User: What surface does this antibody Fv cover on its target, the DprA winged helix domain-containing protein from Acidithiobacillus?

Target: MDRLTLQDRDRVIACLRAGPMTVAEISKQLHLSASRINNIILDMERHSQVHALRCVKSIRGHPVNLWALKTIPLEHTQ

Starting Fv: VH: EVQLVQSGAEVKKPGESLKISCKGSGYTYTIYFMHWVRQAPGQRLEWMGSILSDTGNPAYNQKFKDRFVFSLDTSVSTAYLQISSLKAEDTAVYYCARKPSAEDIYWGQGTTVTVSS VL: DIQMTQSPSSVSASVGDRVTITCSASQGIGEYLNWYQQKPGKAPKLLIYHASYLKSGVPSRFSGSGSGTDFTLTISSLQPEDFATYYCQYNSGFIRTFGGGTKLEIK

Here is the predicted structure of the unmutated complex.
């Protein structure tokens, strides 16, 4: 994973740290393509770092996943 | 602990501009969002938008994409809200806020802006 | 967009009363709902996060419940210092939507 991809993953984490988001919302917040964000999210899902909390309606009315970080107890993160 | 200290109250006339500062300390993460929230007298809290510390890229609530500019100077840990062409309806208390986790939110003390002729 | 509807818009109650405030989301939001207390001239104060978790330092007379679309904030025995406006808020990756608020008037 190159340096730019690692930076973008940390930015995705920053978005999700405060609460769940759709790929489109993360894309808008980070000014990165939805395709790039989706690839990062799917990779994080494979490593059990995020999960699809539920389906919600996009701005255009299509069903999309609402992504959330998996809960990690604070006393075990350091 | 996150602490946010905002600049003082402003009294302005329509057509003028202002810039509110929000100086922060106690941050755990270098990549974070700073949020702006306003509250007109007797009205609900309104999220105006946010800015990402790493890129300086703002995201605005559609209602606030005109005349409102967010900026951030990370060298002095200070976020700014600039409002141009002030209108009477901009009279409100403006808050900066930082949300480092789902269980924590930190607010500035608020900046009261009064716009009257 | 998810809309948050609070009720009642205001309530008048006596010290010692049990008060319940409700908040409804236009779509399911799991448990990602916060409750805030705001006193005149002050920034909002977080009371409850994740629908039911009491923030450190908040008196135990405050409690929250609900999931999905319907949520409640309960004050079990109203105190004089609880005079305030209460807001629910859907909590996502960025601050999204506040409810319209419930003004609690004591007496």
């Amino acid at each position: 994973m190159d340096r730019l991809t690692l930076q973008d993953r940390d930015r995705v984490i920053a978005c999700l740290r405060a609460g769940p988001m759709t790929v489109a919302e993360i894309s808008k917040q980070l000014h990165l393509s939805a395709s790039r964000i989706n690839n990062i999210i799917l990779d994080m899902e494979r490593h059990s770092q995020v999960h699809a909390l539920r389906c919600v309606k996009s701005i255009r009315g299509h069903p999309v996943n609402l992504w959330a970080l998996k809960t990690i107890p604070l006393e075990h993160t350091q | 602990e996150v602490q946010l200290v905002q600049s003082g109250a402003e009294v302005k006339k329509p057509g003028e501009s202002l810039k509110i500062s929000c100086k922060g300390s106690g941050y755990t993460y270098t990549i974070y969002f700073m949020h702006w929230v306003r509250q007109a007298p007797g009205q609900r809290l309104e999220w105006m938008g946010s800015i990402l510390s790493d890129t300086g890229n703002p995201a605005y609530n559609q209602k606030f994409k005109d005349r409102f500019v967010f900026s951030l100077d990370t060298s002095v840990s200070t976020a700014y809200l600039q409002i141009s062409s002030l209108k009477a309806e901009d009279t409100a208390v403006y808050y900066c806020a930082r949300k480092p986790s789902a269980e924590d939110i930190y607010w500035g003390q608020g900046t009261t802006v009064t716009v009257s002729s | 967009d998810i809309q948050m509807t609070q009720s009642p818009s205001s309530v008048s109650a006596s010290v010692g009363d049990r008060v319940t405030i409700t908040c409804s989301a236009s779509q399911g939001i799991g448990e990602y709902l916060n409750w805030y207390q705001q006193k005149p001239g002050k920034a909002p104060k977080l009371l409850i996060y994740h629908a039911s978790y009491l923030k450190s330092g908040v008196p135990s007379r405050f409690s929250g419940s609900g999931s999905g679309t319907d949520f409640t904030l309960t004050i079990s025995s109203l105190q004089p210092e609880d005079f305030a406006t209460y807001y629910c808020q859907y909590n996502s990756g960025f601050i999204r939507t506040f409810g319209g608020g419930t003004k609690l008037e004591i007496k």

Advisor: It covers two helices, the loop between them and a nearby strand. The heavy chain meets Arg11, Ala14, Arg17, Ala18 and Gln29 of the target; the light chain meets Pro20, Glu25, Leu53 and Arg54. Numbering is sequential along each chain. All structures and binding effects here are computed predictions, not experimental findings.

User: The first trial changes heavy-chain alanine 102 to glycine and light-chain glycine 28 to leucine. What happens?

Advisor: Predicted binding is far weaker than for the parent, the best design so far. Ala102 grazed the target's Arg17 and Ala18, and Gly28's backbone hydrogen-bonded to Arg54. The variant has no reliable placement, and either substitution could be responsible.

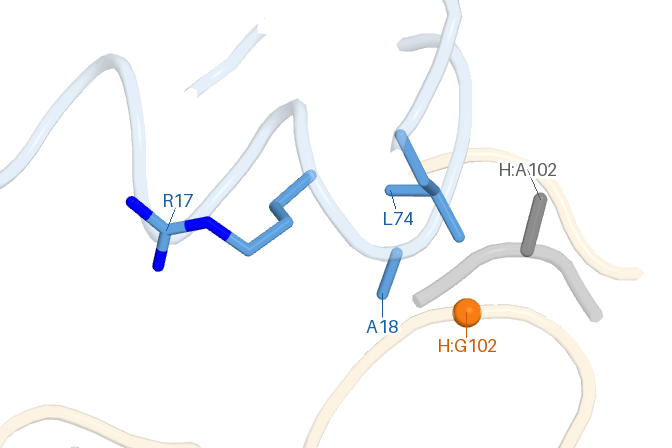
Heavy-chain alanine 102 to glycine, overlaid on the parent's pose near Arg17 and Ala18, with the old side chain gray, the new orange and target residues blue. Only one of the repeated predictions is pictured each time, with dashes for its possible hydrogen bonds; the text goes by what most predictions agree on, which may be fewer bonds.

User: Light-chain phenylalanine 94 to histidine, in CDR-L3?

Advisor: Predicted binding is improved, and this becomes the parent. Phenylalanine lay against the target's Met21, Glu25 and Gln29. Histidine keeps the Glu25 contact and adds a hydrogen bond, so a polar ring probably suits this acidic neighbor.

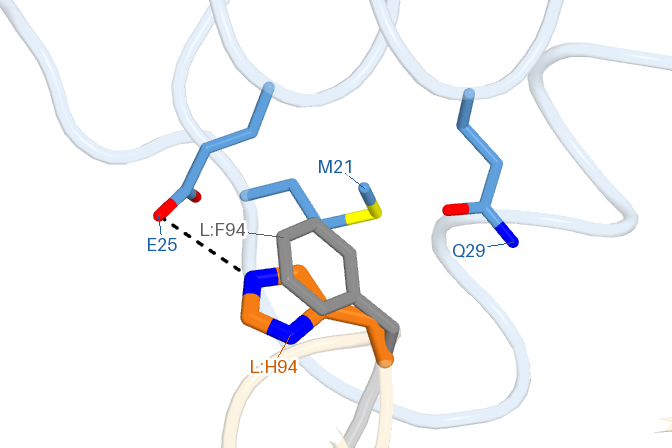
Light-chain phenylalanine 94 to histidine, with target Met21, Glu25 and Gln29.

User: Heavy-chain phenylalanine 33 to serine, in CDR-H1?

Advisor: It is predicted to bind far more weakly, with no trustworthy pose. The ring rested against the target's Ala14, Cys15, Gln29 and Leu30, a largely nonpolar patch that serine is probably too small and polar to cover.

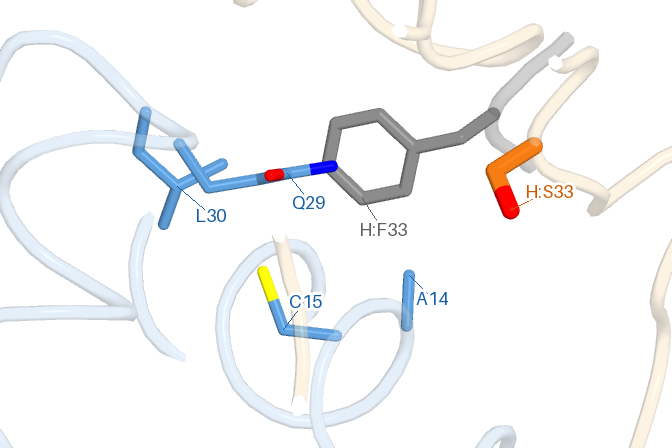
Heavy-chain phenylalanine 33 to serine, overlaid near target Ala14, Cys15, Gln29 and Leu30.

User: Light-chain serine 92 to glycine?

Advisor: Predicted binding is reduced. Serine brushed the target's Ala18, Gly19, Pro20 and Glu25; glycine makes no lasting contact. The binder shifts, and heavy-chain Lys99 loses its hydrogen bond to Ala18, perhaps because glycine loosens CDR-L3.

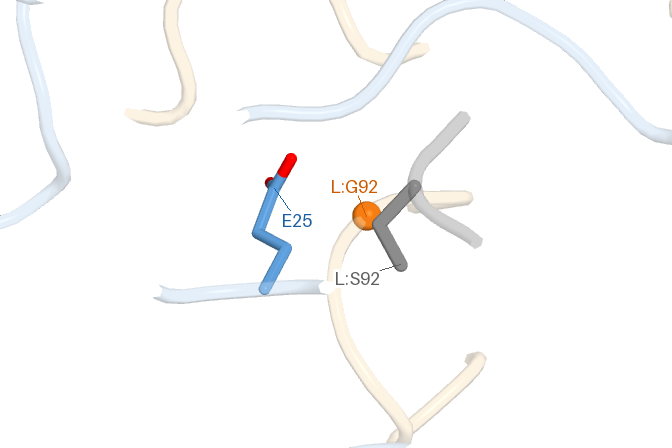
Light-chain serine 92 to glycine near target Glu25, with the parent overlaid on the new pose.

User: Heavy-chain threonine 28 to alanine?

Advisor: This is a much poorer predicted binder. Neither residue consistently touches the target. Light-chain Gly93 loses a backbone hydrogen bond to the target's Pro20, but the contacts do not explain so large a drop.

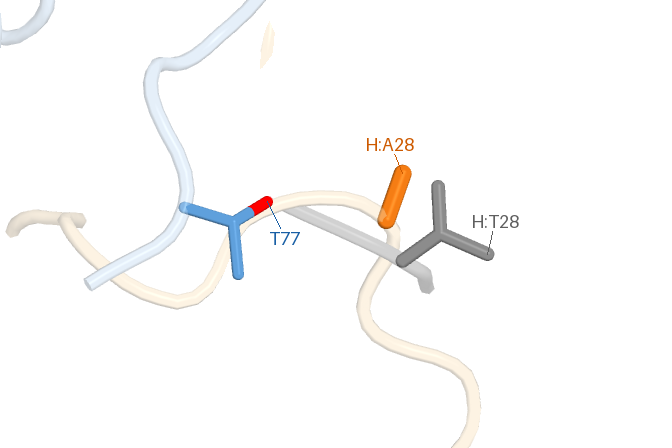
Heavy-chain threonine 28 to alanine, with target Thr77.

User: Heavy-chain proline 100 to alanine, in CDR-H3?

Advisor: It scores far below the parent. Both residues only skim the target's Arg17, but the binder moves, losing hydrogen bonds from heavy-chain Ser50 to Gln29 and Pro58 to His31. Proline may steady this version of the loop.

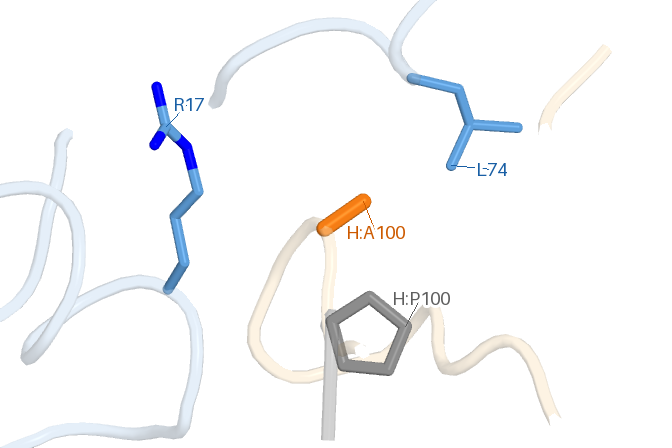
Heavy-chain proline 100 to alanine, with target Arg17 and Leu74.

User: Heavy-chain lysine 99 to glutamine, with alanine 102 to isoleucine?

Advisor: Predicted binding is weaker. Ile102 gains a backbone hydrogen bond to the target's Arg17, but Gln99 loses lysine's bond to the Ala18 backbone, and the pose shifts. Their separate effects are unresolved.

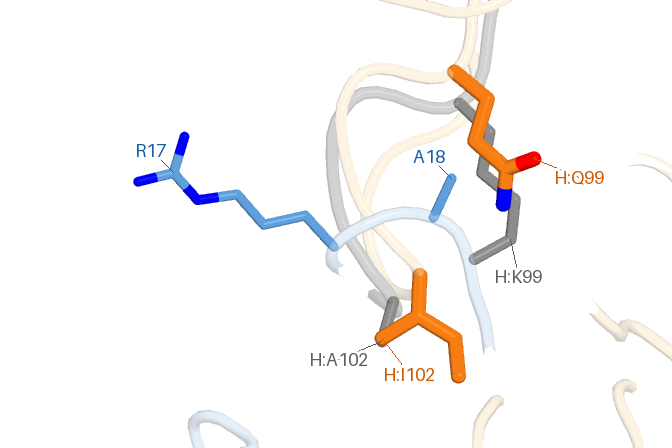
Heavy-chain lysine 99 to glutamine and alanine 102 to isoleucine near target Arg17 and Ala18, with the parent overlaid.

User: Heavy-chain tyrosine 29 to glutamate, aspartate 54 to serine and proline 58 to arginine?

Advisor: Predicted binding is greatly reduced, and the placement is uncertain. Tyr29 leaned on the target's Arg17, Asp54 formed a salt bridge with Arg11, and Pro58's backbone bonded to His31. Disturbing any of these could contribute.

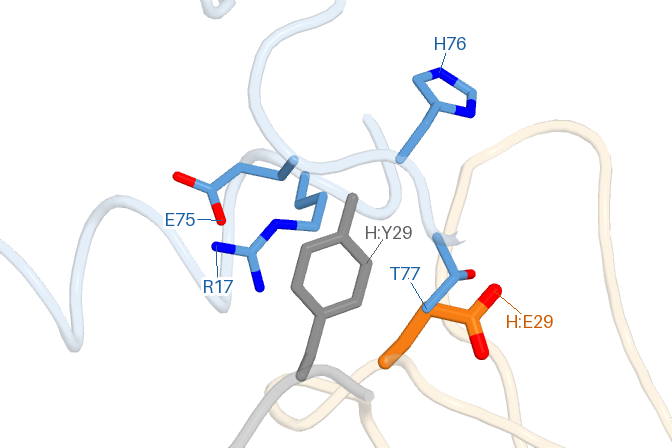
Heavy-chain tyrosine 29 to glutamate, overlaid near target Arg17, Glu75 and His76.

User: Heavy-chain leucine 52 to tyrosine and threonine 55 to serine, in CDR-H2?

Advisor: The pair scores far below the parent, without a dependable pose. Both original residues sat against the target's Arg11. Tyrosine might crowd that spot, or threonine's methyl might be missed.

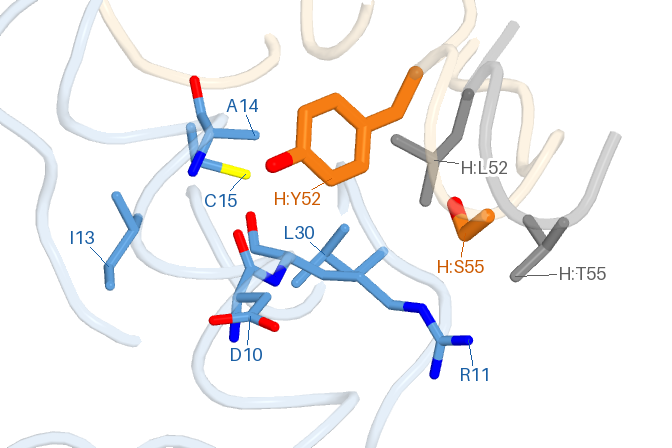
Heavy-chain leucine 52 to tyrosine and threonine 55 to serine, overlaid near target Arg11, Ala14 and Leu30.

User: Heavy-chain alanine 102 to isoleucine again, now with glutamate 103 to asparagine?

Advisor: Predicted binding is stronger, and both are carried forward. Where alanine made only glancing contact, Ile102 bonds backbone to backbone with the target's Arg17 and covers Gly19. Asn103 grazes Leu74, whereas glutamate had no stable contact. Added nonpolar surface and the removed charge could each help.

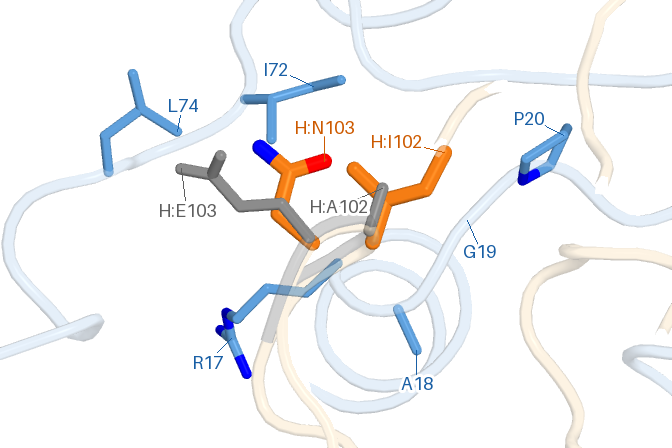
Heavy-chain alanine 102 to isoleucine and glutamate 103 to asparagine, with target Arg17, Gly19 and Leu74.

User: Light-chain glycine 93 to glutamate?

Advisor: The variant is predicted to bind much more weakly and cannot be placed reliably. Glycine's backbone hydrogen-bonded to the target's backbone at Gly19 and Pro20. Glutamate probably crowds this close approach and may be repelled by the target's Glu25.

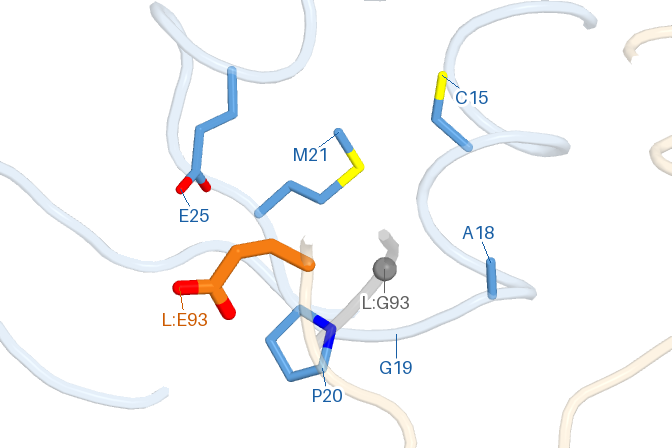
Light-chain glycine 93 to glutamate, with target Gly19, Pro20 and Glu25.

User: Heavy-chain lysine 99 to glutamine, proline 100 to alanine and serine 101 to aspartate?

Advisor: This is a better predicted binder and the new parent. Gln99 keeps the hydrogen bond to the target's Ala18 backbone, Ala100 still skims Arg17, and Asp101 presses against Arg17, which serine only brushed. The pose shifts, bringing heavy-chain Leu52 onto Gln29. Aspartate may complement arginine's charge, though no salt bridge appears. Gln99 and Ala100 both featured in earlier setbacks, so their effects seem to depend on the surrounding loop.

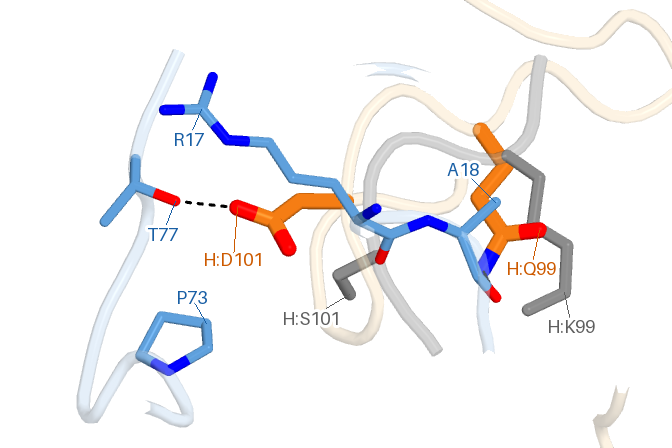
Heavy-chain serine 101 to aspartate and lysine 99 to glutamine, with target Arg17, Ala18 and Pro73.

User: Heavy-chain aspartate 54 to leucine and aspartate 101 to threonine, plus light-chain histidine 94 to phenylalanine?

Advisor: Predicted binding is reduced. Leu54 touches the target's Arg11 but cannot form the salt bridge, while positions 101 and 94 keep their contacts with Arg17 and Glu25. Lost charge pairing is plausible, though no substitution is isolated.

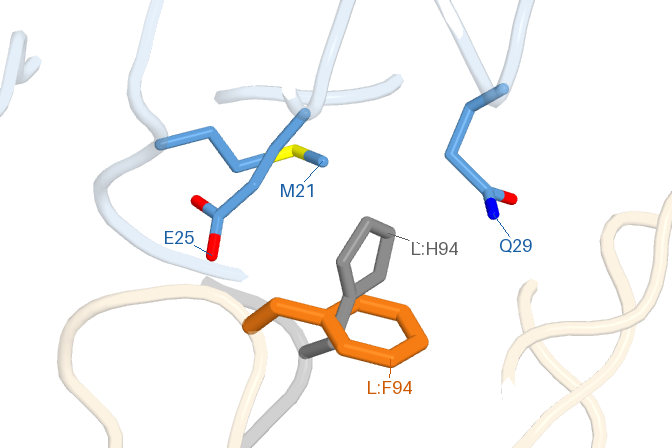
Light-chain histidine 94 to phenylalanine, with target Met21, Glu25 and Gln29.

User: Light-chain glycine 93 to serine?

Advisor: Predicted binding is essentially unchanged, and the parent stays. Serine gives up the backbone bond to the target's Pro20 and lightly touches Pro20 and Leu66. Light-chain Ser92 gains hydrogen bonds to Arg54, perhaps compensating. A small neutral residue appears tolerable where glutamate was not.

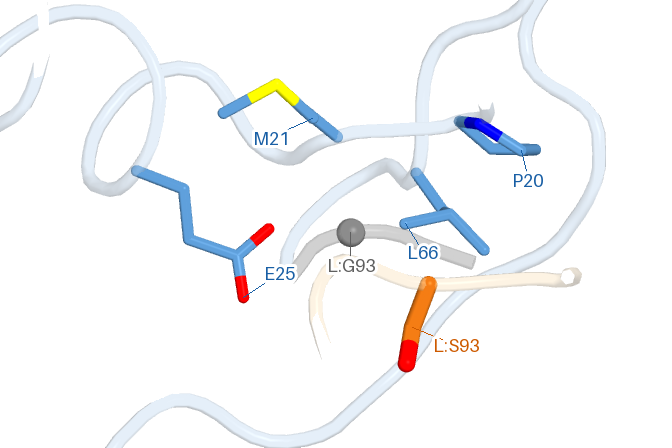
Light-chain glycine 93 to serine, with target Pro20 and Leu66.

User: Light-chain glycine 30 to threonine, in CDR-L1?

Advisor: It is predicted to bind more tightly and becomes the parent. Glycine hardly reached the target's Leu53; threonine sits against both Leu53 and Arg54, probably filling spare room along the strand. Light-chain Tyr49 also gains a hydrogen bond to Glu75, although bonds to Ala18 and Pro20 are lost elsewhere.

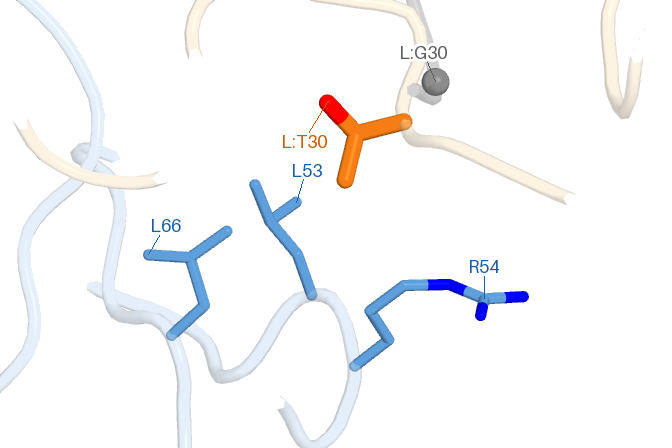
Light-chain glycine 30 to threonine, with target Leu53 and Arg54.

User: Heavy-chain aspartate 54 to glycine and aspartate 101 to glycine, plus light-chain tyrosine 32 to leucine?

Advisor: Predicted binding is far weaker, and the binder shifts. The glycines only graze the target, losing the Arg11 salt bridge and close contact with Arg17 and Pro73. Tyrosine spanned Pro20, Leu53, Ala68 and Ile72; leucine reaches only Pro20. All three losses may matter.

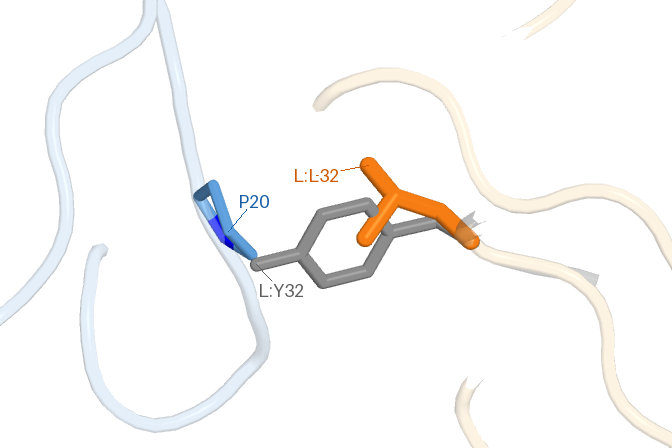
Light-chain tyrosine 32 to leucine near target Pro20, with the parent overlaid.

User: Which design is best overall?

Advisor: The one carrying heavy-chain Gln99, Ala100, Asp101, Ile102 and Asn103 with light-chain Thr30 and His94. Its predicted binding is far stronger than the start's, with a confidently modelled interface.

Final Fv: VH: EVQLVQSGAEVKKPGESLKISCKGSGYTYTIYFMHWVRQAPGQRLEWMGSILSDTGNPAYNQKFKDRFVFSLDTSVSTAYLQISSLKAEDTAVYYCARQADINDIYWGQGTTVTVSS VL: DIQMTQSPSSVSASVGDRVTITCSASQGITEYLNWYQQKPGKAPKLLIYHASYLKSGVPSRFSGSGSGTDFTLTISSLQPEDFATYYCQYNSGHIRTFGGGTKLEIK

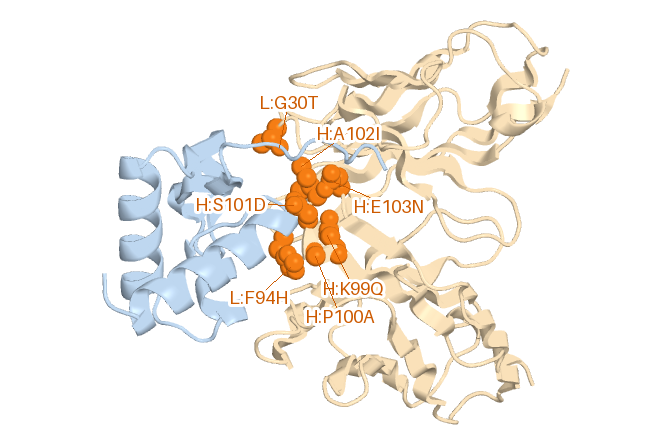
The final complex, with the target pale blue, the binder pale orange and side chains differing from the start as orange spheres.

User: What does this target want from a binder?

Advisor: On the heavy chain, the predictions favor an aromatic ring at 33 over the target's Cys15 and Gln29, and isoleucine at 102 against Ala18, Ile72 and Pro73. They also favor aspartates at 54 and 101 facing Arg11 and Arg17, and a hydrogen-bond donor at 99 for Ala18's backbone, though all but position 33 were tested only in combinations.

On the light chain, they favor threonine at 30 against the target's Leu53 and Arg54, a small neutral residue at 93, histidine at 94 beside Glu25 and, less certainly, tyrosine at 32 across Pro20 and Ile72.

They disfavor serine at heavy-chain 33, glycine at light-chain 92, glutamate at light-chain 93, and alanine at heavy-chain 28 or, without accompanying loop changes, at heavy-chain 100.